# Tuning a nanobody against a HIRAN domain-containing protein

The target is a HIRAN domain-containing protein from Pseudomonadota, and the sequence used may be a single domain of it: MLALLLGAGIASAQEQLTEAKVLLQSSRVAGFRYYEGRKLWPSMQLKDNLTLVREADNTYDANAVRVEWQGHKLGYVPRAENTALARFMDHGQHMEARITALSKDKRRGRWIEFDVYLSH

The binder is a nanobody (VHH), whose starting sequence is: DVQLVESGGGLVQPGGSLRLSCAASGFTFSLYSMGWFRQAPGKEREFIGAIEWSRNLAYYAISERGRFTISRDNSKNTLYLQMNSLRPEDTAVYYCAARSPEGFLSTLVSGVDYWGQGTLVTVSS

The site of interest consists mostly of β-strands, including target residues Glu19 to Leu24, Ser26 to Arg28 and Arg98 to Ser103, along with Glu113, Tyr117 and Leu118. Target loops add Thr18, Leu46 and Lys47, among others. Residues are numbered sequentially along each chain, not by an antibody scheme. Every structure and every change in binding described here is computed rather than measured.

Each mutant is built on the reference, the best design so far, and its edits are kept only if it ranks higher. The first reference is the starting nanobody, which the model cannot place reliably on the target.

(1) The edits S54L and N56L, both in CDR2, give a mutant that is predicted to bind more weakly. Two small polar side chains become larger and hydrophobic. Neither the mutant nor the reference has a dependable pose, so the loss cannot be traced to a contact, or to either edit alone.

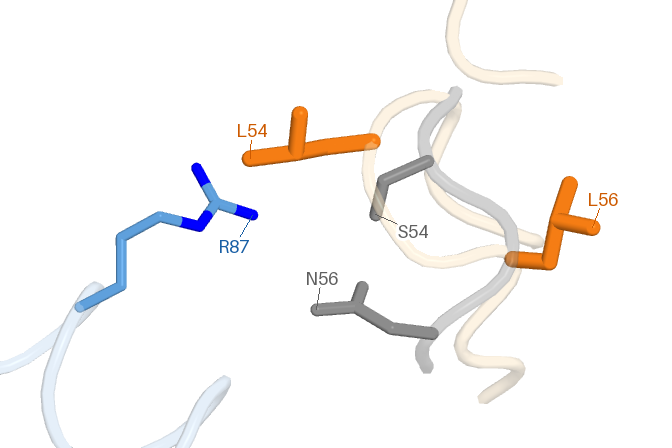
S54L and N56L near target Arg87, with the old binder laid onto the new pose; in the close-ups, old side chains are gray, new ones orange and target residues blue. Each close-up shows one of several predicted models, with close polar atoms joined by dashes; only those that persist from model to model count as bonds in the text.

(2) L57F, in CDR2, comes out about level with the reference in the prediction. An aromatic ring replaces a branched aliphatic side chain, keeping the position hydrophobic, which may be why the exchange is tolerated. The pose remains uncertain, and the binder keeps Leu57.

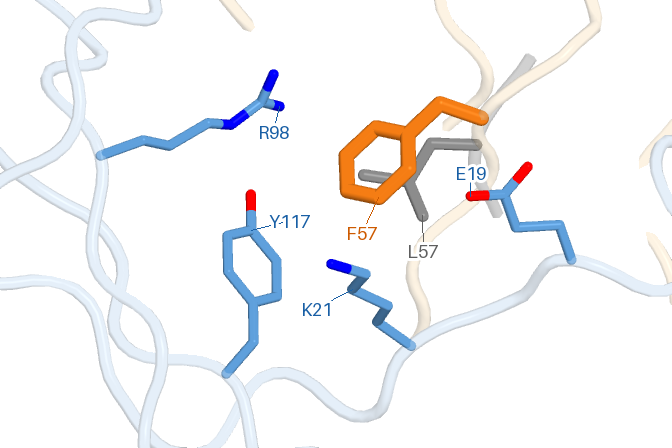
L57F with target Glu19, Lys21, Arg98 and Tyr117.

(3) L57H underperforms in silico. Histidine, like phenylalanine, has a flat ring, but it is considerably more polar. The contrast suggests that binder position 57 prefers a nonpolar side chain, although there are no trustworthy contacts to confirm this.

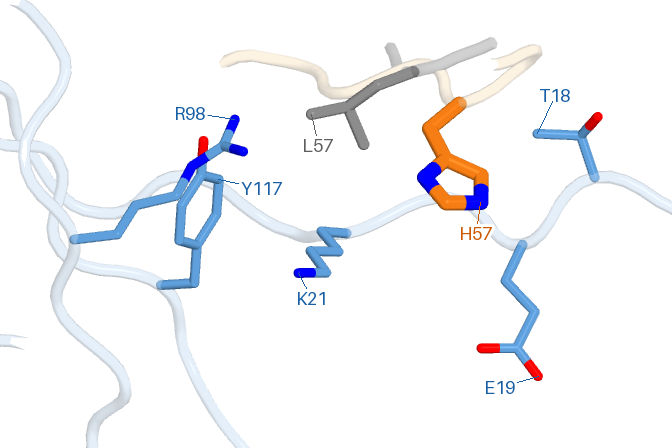
L57H with target Thr18, Glu19, Lys21, Arg98 and Tyr117.

(4) S106Y, in CDR3, is predicted to destabilize the complex. The edit keeps a hydroxyl group but mounts it on a bulky ring. With the binding geometry unresolved, it is unclear whether the cost arises at the interface or within the loop.

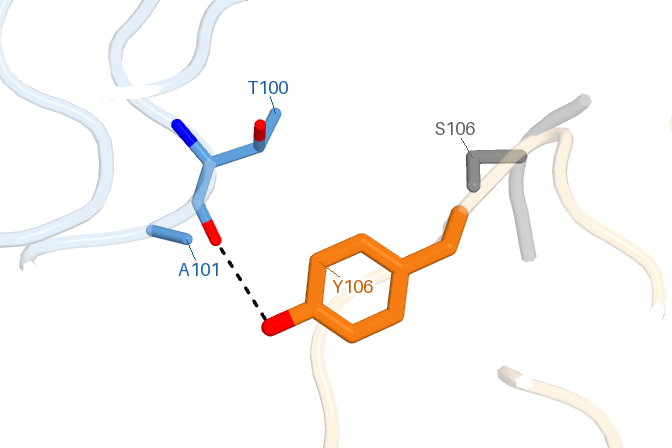
S106Y near target Thr100 and Ala101, with the old binder laid onto the new pose.

(5) With S54N and A58H in CDR2, the mutant is inferior by the score. Both side chains grow, and position 58 trades a methyl group for a polar ring. No reliable pose is available to show which change matters.

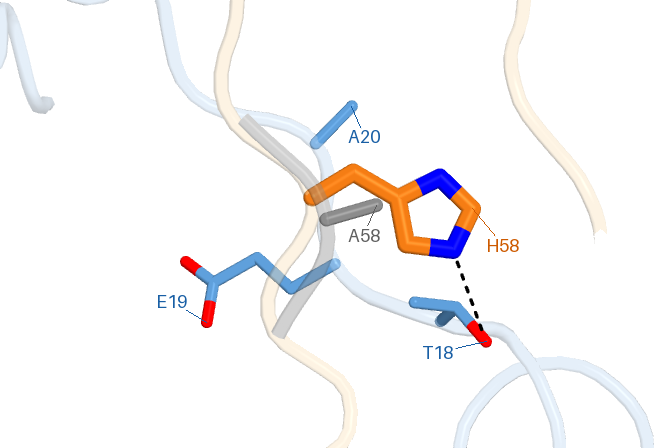
A58H with target Thr18, Glu19 and Ala20.

(6) G103V and F104W together come out behind in the prediction. Valine restricts a CDR3 backbone that glycine leaves flexible, and tryptophan enlarges the neighboring aromatic side chain. Either could disturb the loop, but the model is too uncertain to say.

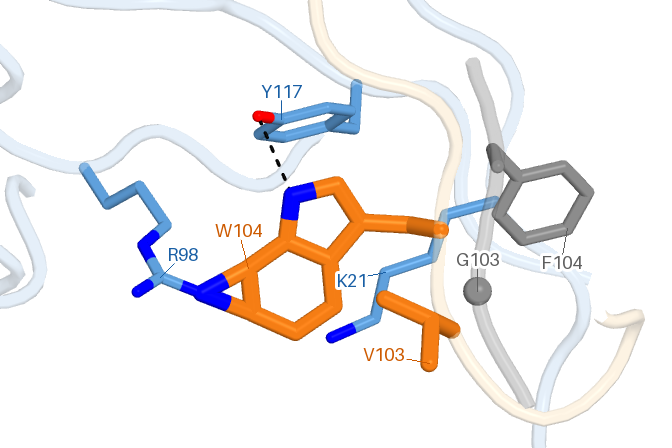
G103V and F104W near target Lys21, Arg98 and Tyr117, with the old binder laid onto the new pose.

(7) A58N is predicted to make the nanobody bind more weakly. Both this mutant and mutant 5 put a larger, polar residue at binder position 58, and here the edit stands alone. A small side chain may suit the position better, though no settled contacts explain why.

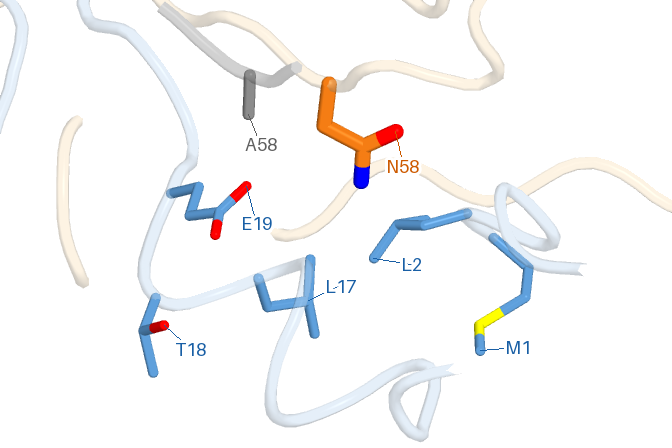
A58N with target Met1, Leu2, Leu17, Thr18 and Glu19.

(8) The pairing of N56T in CDR2 with S106E in CDR3 underperforms in silico. One edit adds a branch next to the backbone, and the other adds a negative charge. Their effects cannot be separated, and the binder's placement is still in doubt.

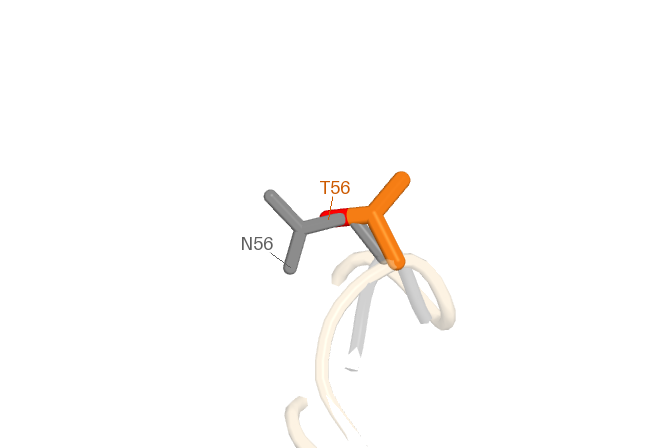
N56T, with the old binder laid onto the new pose and no target residue close enough to be drawn.

(9) L57D is inferior to the reference by the score. Aspartate is short and charged, offering little of leucine's nonpolar surface. Contacts are again undefined, but the result agrees with mutants 2 and 3 in pointing to a hydrophobic preference.

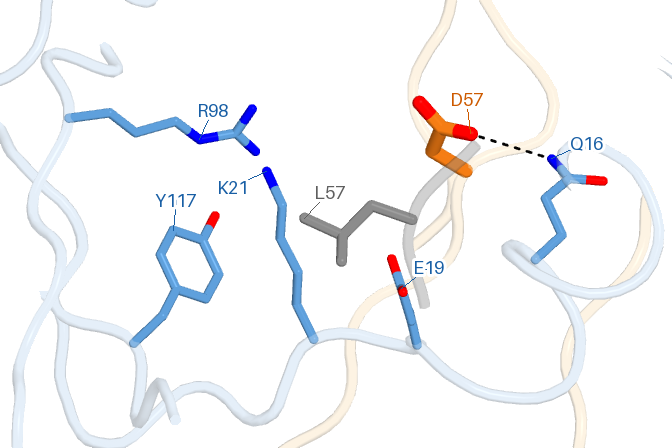
L57D with target Gln16, Glu19, Lys21, Arg98 and Tyr117.

(10) E52I in CDR2 and F104L in CDR3 are jointly predicted to destabilize the complex. The binder gives up a negative charge and an aromatic ring at once. Without a credible pose, this comparison cannot assign the loss to either.

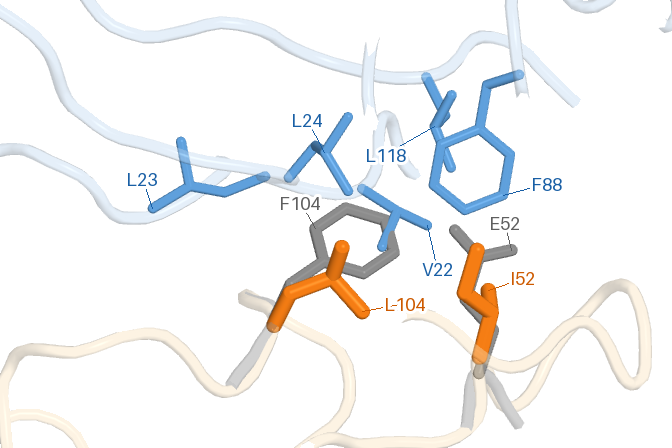
E52I and F104L near target Val22, Leu23, Leu24, Phe88 and Leu118, with the old binder laid onto the new pose.

(11) E52Y comes out behind in the prediction. This single edit replaces the binder's carboxylate with a large neutral ring. The pose is unreliable, but loss of that charge is shared with mutant 10 and is a plausible cause. The reference is still the starting sequence.

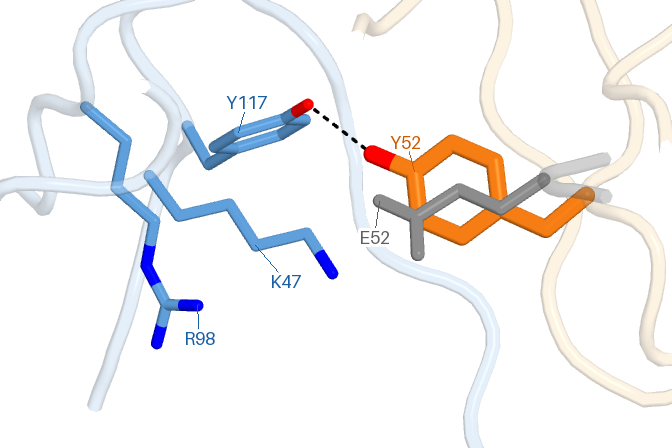
E52Y with target Lys47, Arg98 and Tyr117.

(12) T107G, in CDR3, is predicted to bind more tightly and becomes the reference. With threonine the binder has no well-defined placement; with glycine it does, and the Gly107 backbone forms a hydrogen bond to target Ser26. Glycine lacks a side chain and can adopt backbone angles that threonine disfavors, so it may let the loop settle closer to the target strand.

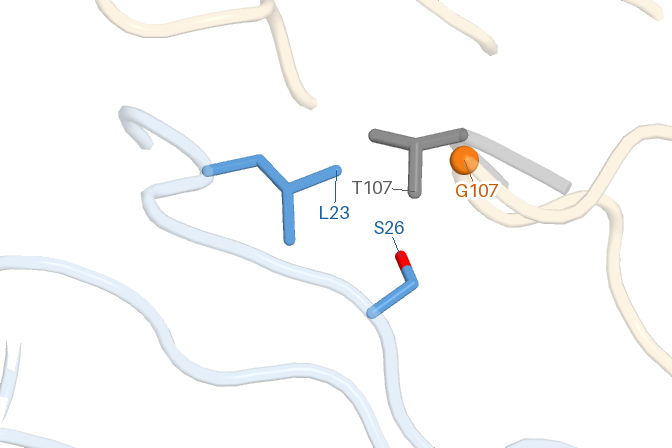
T107G with target Leu23 and Ser26.

(13) E52I combined with G103N is predicted to bind far more weakly. In the reference, binder Glu52 forms salt bridges with target Lys47 and Arg98, while binder Gly103 only grazes target Leu46 and Thr100. The mutant can no longer be placed with confidence. Isoleucine cannot pair with those positive charges, an explanation that also fits mutants 10 and 11, but replacing the flexible glycine may contribute too.

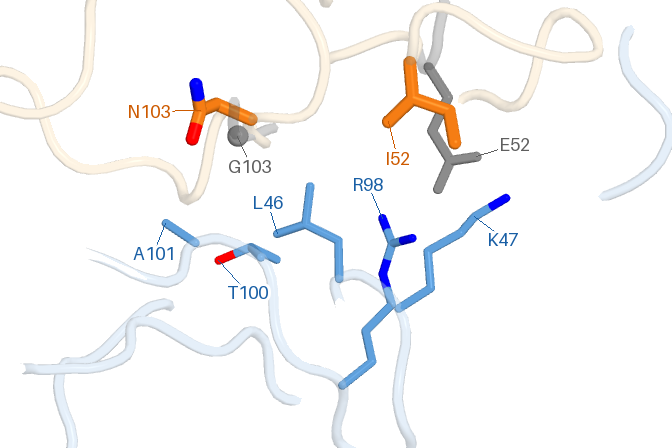
E52I and G103N near target Leu46, Lys47, Arg98 and Thr100, with the mutant laid onto the earlier design's pose.

(14) L57S underperforms by a wide margin in silico. Binder Leu57 rests against target Glu19 and Lys21, whereas the serine mutant loses its defined pose. Although those target residues have charged tips, their methylene groups offer a nonpolar surface. A need to cover that surface would explain why phenylalanine is tolerated while histidine, aspartate and serine are not.

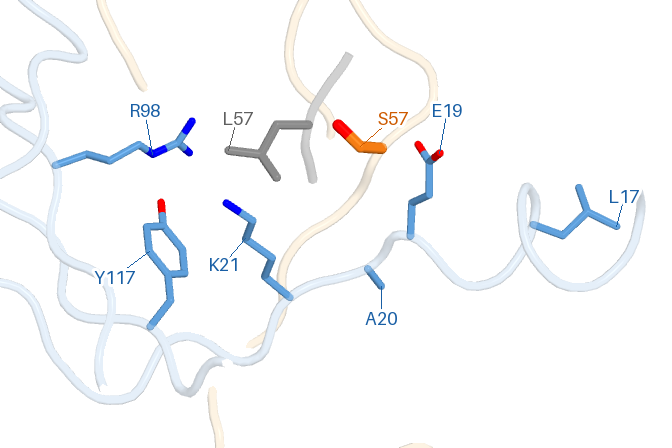
L57S with target Glu19, Ala20, Lys21, Arg98 and Tyr117.

(15) Y59A in CDR2 and P101L in CDR3 come out ahead in the prediction, and both are carried forward. Binder Tyr59 lies against target Lys21 and Tyr117, which Ala59 hardly reaches. At binder position 101, proline and leucine alike only brush target Leu46. The contacts therefore do not explain the gain. Relief of crowding at 59 or a freer backbone at 101 is possible, but neither edit is tested alone.

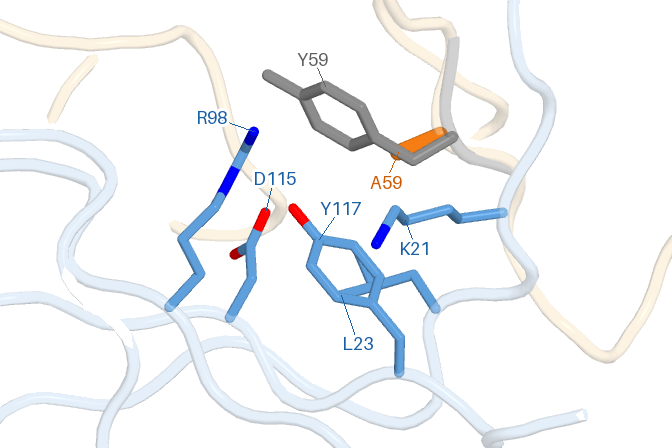
Y59A with target Lys21, Leu23, Arg98, Asp115 and Tyr117.

(16) F104L is predicted to stabilize the complex and is kept. Binder Phe104 sits against target Leu46, Lys47 and Thr100. Leu104 gives up the Leu46 contact but retains the others, including a hydrogen bond between its backbone and that of Thr100. The smaller hydrophobic side chain may simply fit more comfortably. The same edit appears in mutant 10, which casts suspicion on E52I there, although the two backgrounds differ.

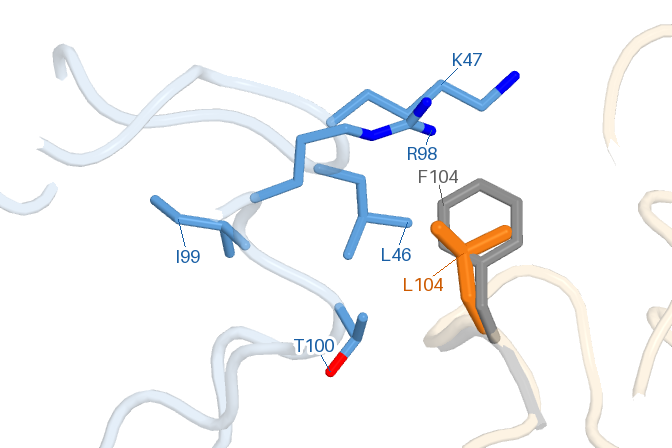
F104L with target Leu46, Lys47, Arg98, Ile99 and Thr100.

The best design of the series is mutant 16, which carries Y59A, P101L, F104L and T107G and is far superior to the start by the score. Its sequence is: DVQLVESGGGLVQPGGSLRLSCAASGFTFSLYSMGWFRQAPGKEREFIGAIEWSRNLAAYAISERGRFTISRDNSKNTLYLQMNSLRPEDTAVYYCAARSLEGLLSGLVSGVDYWGQGTLVTVSS

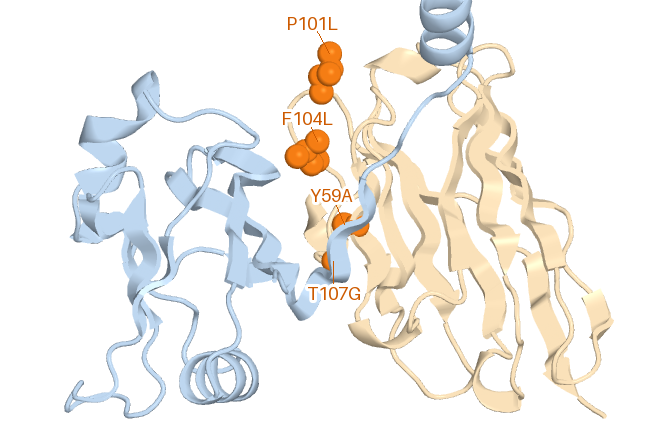
The whole final complex, with the target in pale blue, the binder in pale orange and the side chains that differ from the start as orange spheres.

The final interface is modelled with moderate confidence, so its lessons are provisional. The predictions favor a binder that runs its backbone alongside the target strand from Glu19 to Leu23, much as strands pair in a β-sheet. Binder Asn56, Ala58, Tyr60 and Ile62 supply these backbone hydrogen bonds. Nonpolar contacts accompany them: binder Phe47 meets target Leu23, binder Leu57 meets target Lys21, binder Tyr60 meets target Ala20, and binder Ile62 meets target Val22 and Leu118.

Charge pairing and CDR3 extend the interface. Binder Glu52 pairs with target Lys47 and Arg98, and binder Arg99 with target Glu113. Binder Leu104 lies against target Lys47 and Thr100, while binder Gly107, Leu108 and Ser110 engage the target from Ser26 to Arg28. Several of these binder positions are never varied, so their roles rest on the modelled structure alone.

Among the binder positions tested, the predictions favor glutamate at 52, a sizeable hydrophobic side chain at 57, a small alanine at 58, leucine over phenylalanine at 104 and glycine at 107, with Ala59 and Leu101 supported only as a pair. They disfavor removing the charge at 52, placing polar residues at 57, putting larger polar residues at 58 and introducing tyrosine at 106. Edits at 54, 56 and 103 appear only in pairs that come out behind, which is a weaker reason to leave those positions alone. Overall, the predictions favor matched charges and compact side chains that let the binder's backbone approach the target's strands.